Scientist: The target is UPF0305 protein MK0666 from Methanopyrus kandleri: MLRRDAWRQARFVHPRSYREKILRSLFFALTARINQMRRLDPEEYPEDPIEGYDRFLEIVREYAEDPDYDSPLLLLYESLSAAYAIFLRGEPVHPPGTEFPGVGKVRRTDDCYYCPIKERREDQPGSFCTLCPAEQDPEVVS

The starting minibinder is: MTKQSVLELHKKFGPVEAVIEGVKLIDEDMREKGISDEESDEETREALEFFVPGPYFKREELGQ

All structures and binding effects here are computed predictions, not laboratory measurements.

Would V16L with V52I make the binder better?

Colleague: Probably, slightly. In helix 2, L16 trades target P42 for L40 while keeping Y45 and L88. Loop residue I52 keeps target L23 but exchanges I22 and L26 for R19. Neither mutation can be credited alone, and both enter the working design.

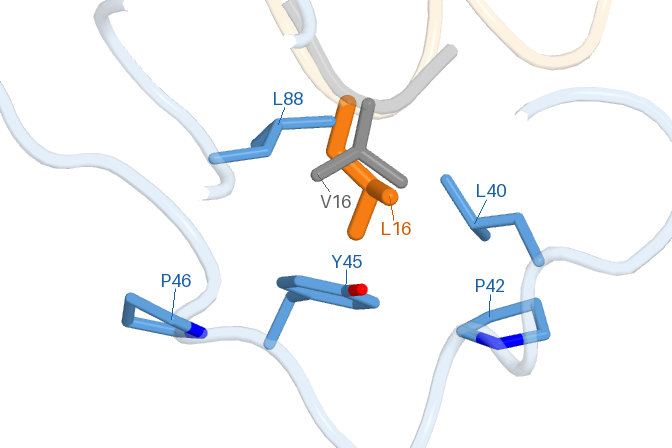
V16L near target L40, Y45 and L88, with the old side chain gray, the new orange and target residues blue. Throughout, dashed lines are the polar contacts of just the one model drawn; the text goes by what most predictions agree on, which may be fewer bonds.

Scientist: Do Q4I, F50V and P55T improve or spoil binding?

Colleague: Seemingly neither, so the working design stays. Position 4 still only grazes target A64. In a shifted pose, V50 contacts target R3 instead of W7, and T55 exchanges target Y63 and a backbone hydrogen bond to R121 for L26.

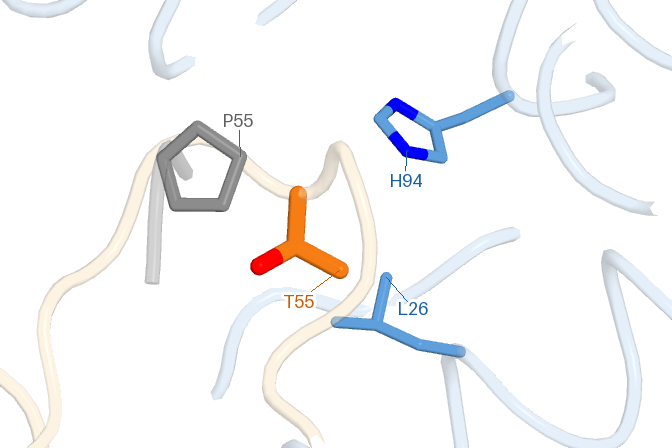
P55T near target L26 and H94, with the old binder overlaid on the new pose.

Scientist: Are V23L, T44V and E61Y likely to hurt?

Colleague: No, they should help greatly. The pose shifts, with L23 still against target M37 and R38. In helix 3, T44 only brushes target T31, whereas V44 meets L73 and Y77, plausibly suiting that hydrophobic surface. Loop residue Y61 leaves target R120 for target P15 and Y18. All three carry forward, sharing the credit.

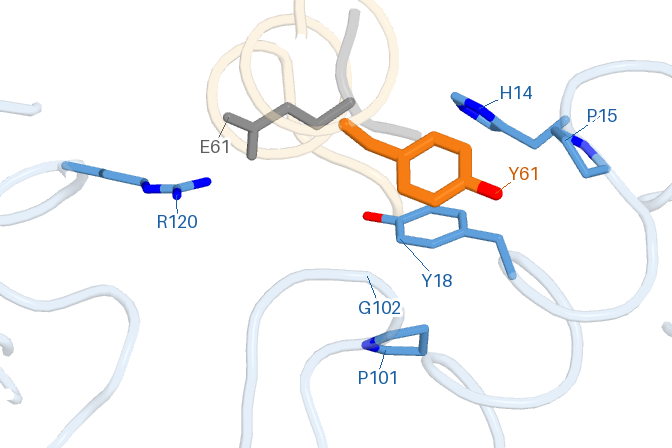
E61Y near target P15, Y18 and R120.

Scientist: Would S40L, F50K and Y56K make it better?

Colleague: Probably not; it looks unchanged. L40 settles against target L73, and K50 swaps target R3 for a salt bridge with D70. K56 loses the tyrosine's contacts with target R121 and Q124, perhaps offsetting those gains.

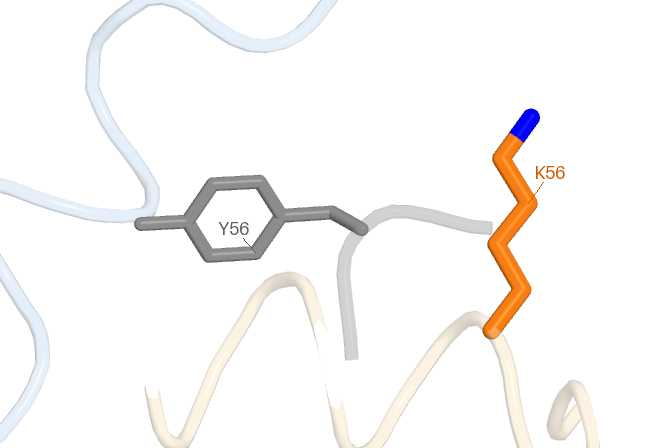
Y56K, with the old binder overlaid on the new pose and no target residue nearby.

Scientist: Do F50K and Y56K alone improve or spoil binding?

Colleague: Neither, by prediction. K50 again pairs with target D70, and K56 again loses contact. Comparing the two variants suggests S40L adds little, and neither is kept.

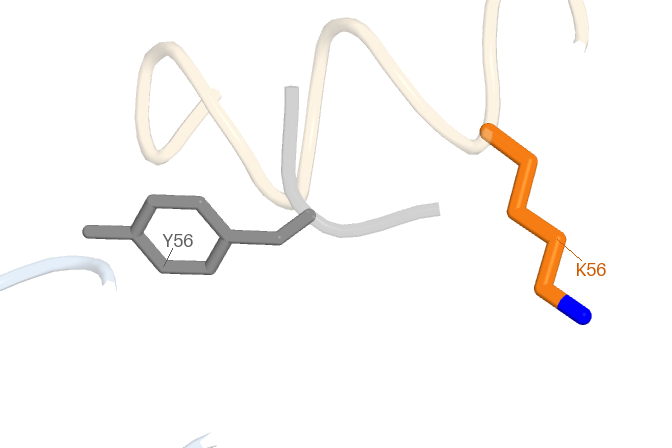
Y56K in an overlay of the old binder on the new pose, with no target residue close enough to draw.

Scientist: Are I26V, E43L and F51K likely to hurt?

Colleague: Yes, probably badly. The smaller V26 retains target L76 and Y77, but L43 nearly loses target L73, and K51 gives up aromatic packing against target Y63 and Y69. The pose shifts too, so the blame is hard to assign.

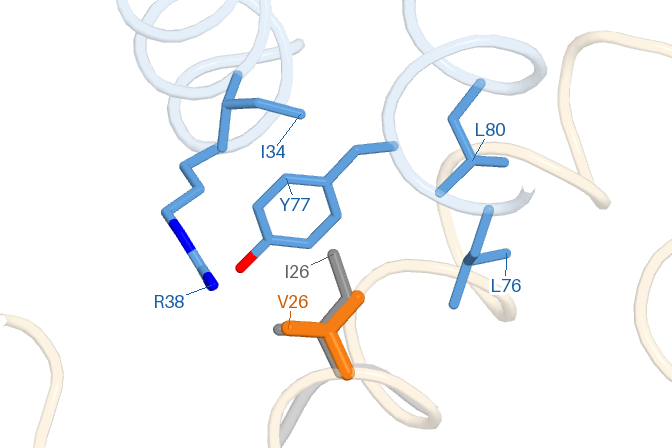
I26V near target L76 and Y77.

Scientist: Would L9V, F51M and K58N improve the binder?

Colleague: Probably not; it looks about the same. Positions 9 and 58 have little target contact before or after. M51 keeps target Y69 while losing Y63, suggesting a flexible hydrophobic side chain can replace the ring.

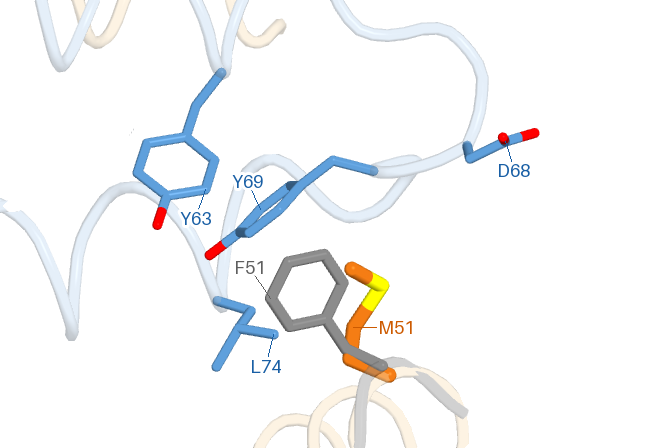
F51M near target Y63 and Y69.

Scientist: Do K3W, E42W and P53E help or spoil binding?

Colleague: They seem to do neither. In helix 1, W3 replaces lysine's hydrogen bonds to the target backbone with broader packing, adding D70 and S71. W42 adds target R8 alongside R4, and E53 forms a salt bridge with target R19. Gains and losses may cancel.

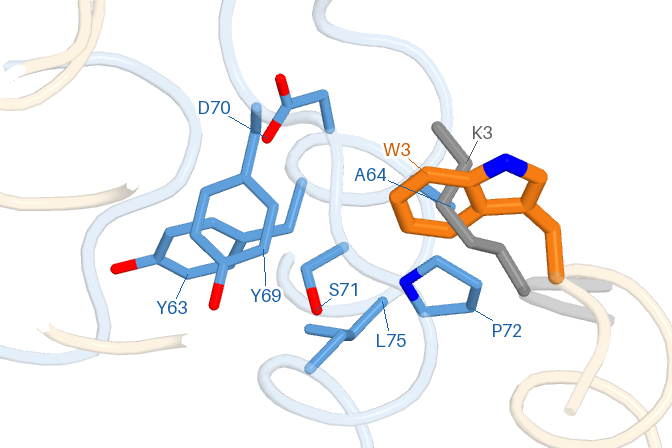
K3W near target A64, Y69, D70 and S71.

Scientist: Are P15L and E60D likely to weaken the interaction?

Colleague: Yes, that is the prediction. At the start of helix 2, L15 gains target I50 and A83 but loses Y53, while D60 loses a faint contact with target R120. Compact, rigid proline may fit better here, though its effect isn't isolated.

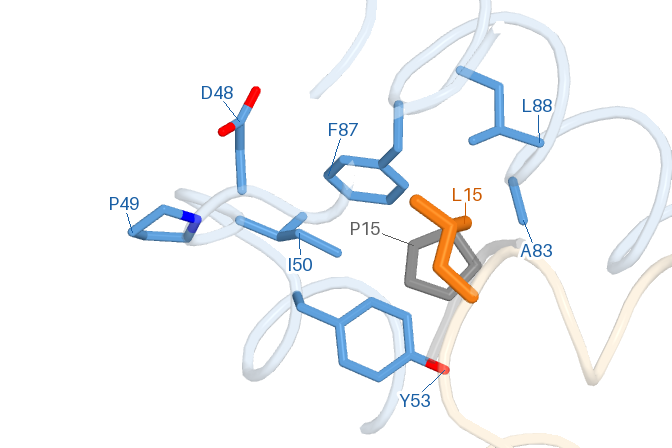
P15L near target I50, Y53, F87 and L88.

Scientist: Would H10L, E49R and K58F make it better?

Colleague: Probably not; it looks far worse. In helix 1, L10 loses histidine's packing against target F56, S79 and L80, plus its hydrogen bond to S79. R49 retains target L23, and F58 gains target Y18 and R19. A poorly filled pocket at position 10 is one plausible cause.

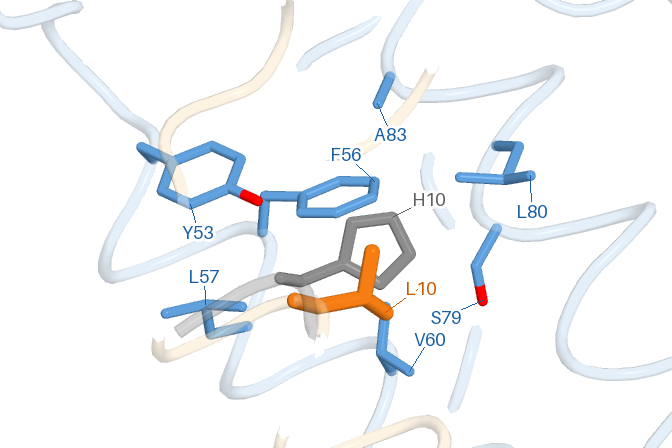
H10L near target F56, S79 and L80.

Scientist: Do E42W, A47L and Y56D improve or spoil binding?

Colleague: They are predicted to spoil it. W42 moves from target R4 to W7 and R11, and D56 loses target R121 and Q124. L47 adds target L73 to L74, while binder V44 loses L73, so the extra bulk may disturb how helix 3 sits.

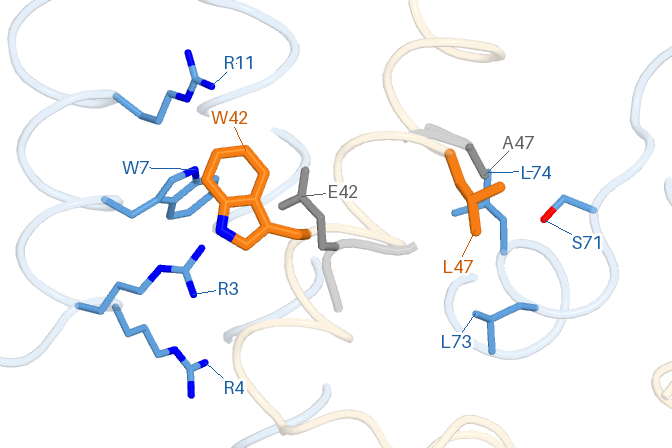
A47L and E42W near target W7, R11, L73 and L74.

Scientist: Is A47L with L62I likely to hurt?

Colleague: Yes, probably severely. Loop position 62, previously free, gains target Y18, F100 and P101, but the pose shifts and L47 loses target L74. Both variants containing A47L fare worse, suggesting a need for a small residue, although neither isolates it.

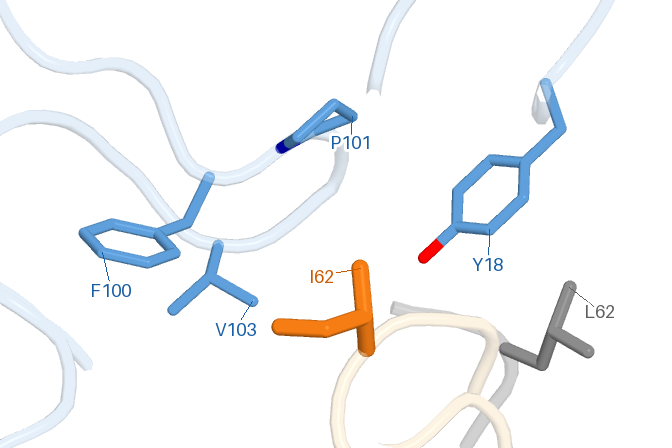
L62I near target Y18, F100 and P101, with the old binder overlaid on the new pose.

Scientist: Would K3I, L16R and Y56W make the binder better?

Colleague: Probably not; it looks unchanged. I3 cannot make lysine's hydrogen bonds to the target backbone. R16 gives up target L40 and L88 but bonds to the backbone of P42 and Y45 and pairs with E47. W56 trades target Q124 for I22 and F100. These additions may compensate for the losses.

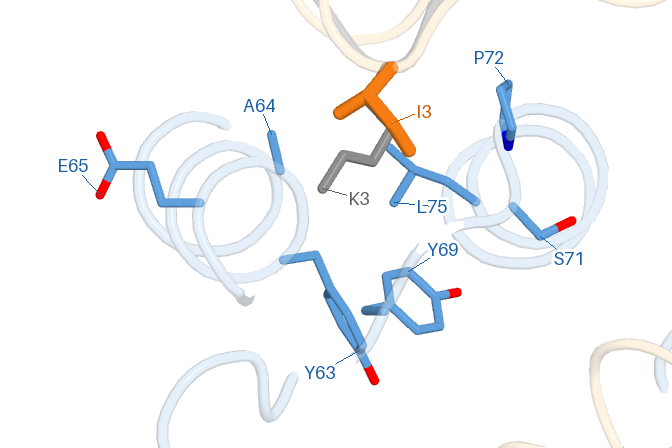
K3I near target A64, P72 and L75.

Scientist: Do V19A and P53D improve or spoil things?

Colleague: Apparently neither. The smaller A19 loses firm packing against target M37 and Y84, while D53 turns a glancing contact with target R19 into a salt bridge. That may balance out in the shifted pose.

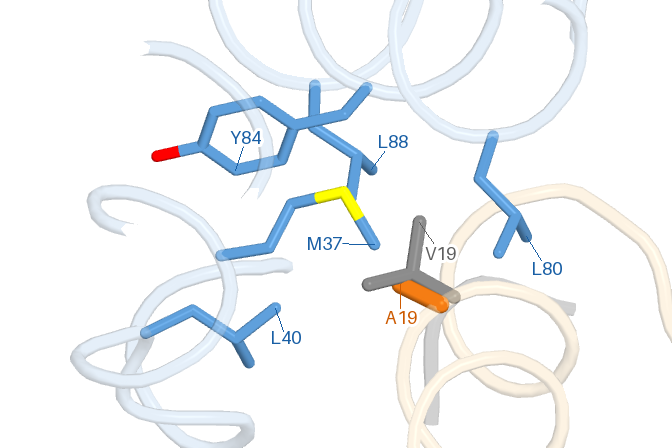
V19A near target M37 and Y84.

Scientist: Are E46K, F51K and Y56K likely to hurt?

Colleague: No, predicted binding stays about the same. K46 loses the salt bridge to target R4, and K56 disengages. K51 loses target Y63 but lies against Y69 and L74 and pairs with E78. So F51K can be tolerated, and need not explain the earlier drop alongside I26V and E43L.

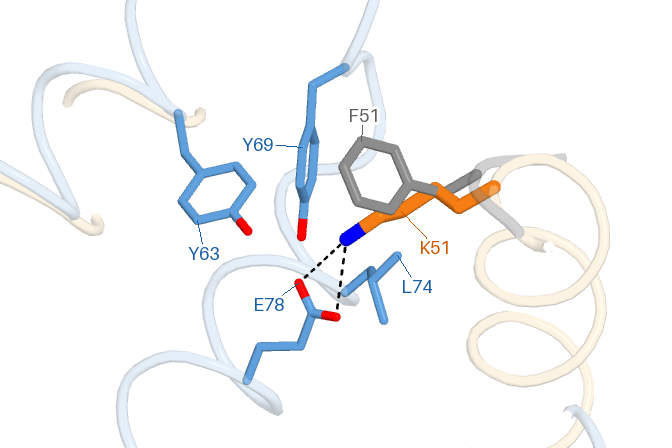
F51K near target Y69, L74 and E78.

Scientist: Would G22V, D27Q and L62H make it better?

Colleague: Probably not; it looks much worse. In helix 2, V22 presses against target L80, which glycine only skims, and neutral Q27 loses the salt bridge to target R38. H62 gains just a faint contact with target R19. Crowding or lost charge pairing could explain the shifted pose.

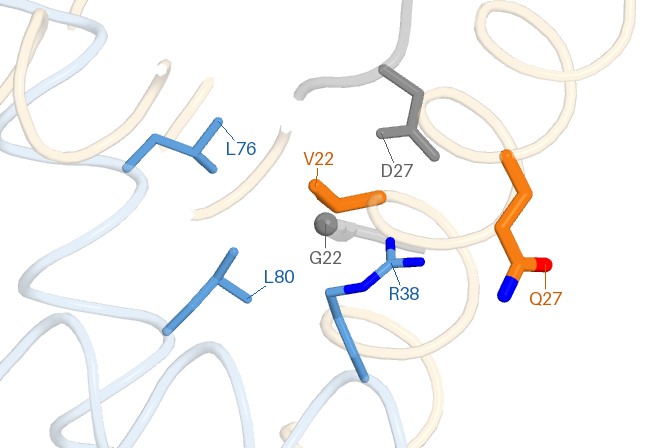
G22V and D27Q near target R38, L76 and L80.

Scientist: Do L25M, F51Y and G54T improve or spoil binding?

Colleague: They are predicted to improve it slightly. M25 rests more fully against target L76, while position 54 stays out of contact. Y51 leaves target Y63, keeps Y69, adds W7 and L74, and hydrogen-bonds to D70. Its hydroxyl plausibly suits that polar edge, but the gain belongs to the group. All three join the working design.

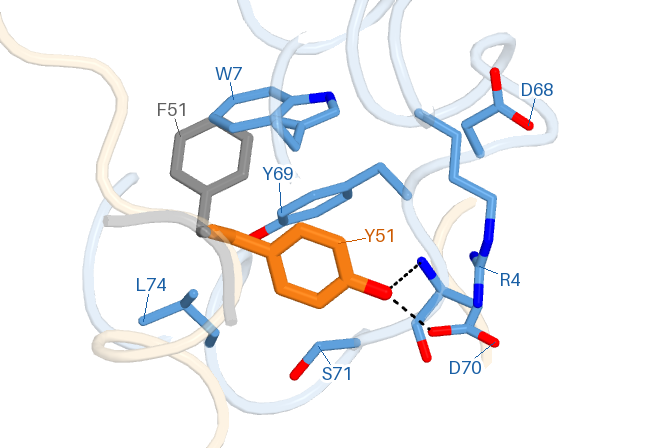
F51Y near target W7, Y69, D70 and L74.

Scientist: Are H10F, K11E and E17K likely to hurt?

Colleague: No, the interaction probably stays the same. E11 trades target L57 for a salt bridge with R61, and K17 just reaches target D48. F10 loses the hydrogen bond to target S79 but, unlike leucine, keeps packing against F56, S79 and L80. A ring may matter more than that bond.

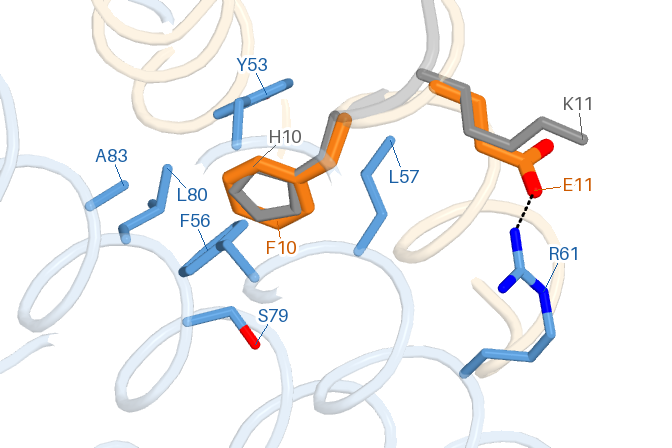
H10F and K11E near target F56, L57, R61 and S79.

Scientist: Would S40L, F50K and P53K make the binder better?

Colleague: Probably not; it looks unchanged. L40 meets target L73, K50 leaves target R8 to pair with D70, and K53 moves from target R121 to R19. The pose shifts and helix 1 loses some contacts, possibly cancelling any benefit.

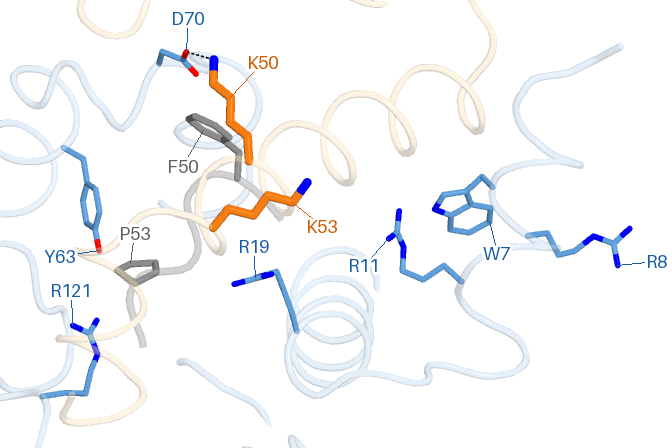
F50K and P53K near target R8, R19, D70 and R121.

Scientist: Which design is best overall?

Colleague: The working design with V16L, V52I, V23L, T44V, E61Y, L25M, F51Y and G54T, predicted to be far better than the start: MTKQSVLELHKKFGPLEAVIEGLKMIDEDMREKGISDEESDEEVREALEFYIPTPYFKREYLGQ

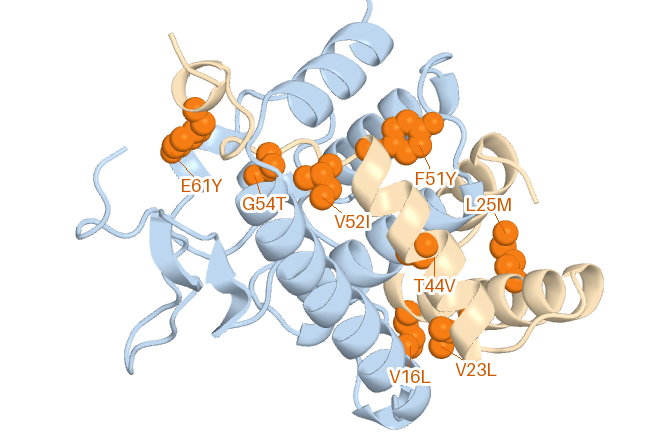
The final complex, with the target pale blue, the binder pale orange and mutated side chains as orange spheres.

Scientist: What does this target want from a binder?

Colleague: The predictions favor broad hydrophobic coverage. Binder P15 and L16 cover target L88, binder L23 covers target M37, and binder M25, I26 and V44 cover the patch formed by target L73, L76 and Y77. They also favor a ring at binder position 10, an acid at 27 facing target R38, and perhaps tyrosine at 51 beside target D70. Binder positions 3, 50, 53 and 56 tolerate varied chemistry.

They argue against extra bulk at binder G22 or A47, leucine at 10 or 15, and I26V combined with E43L. Because the mutations come in groups, each single-position preference remains an inference.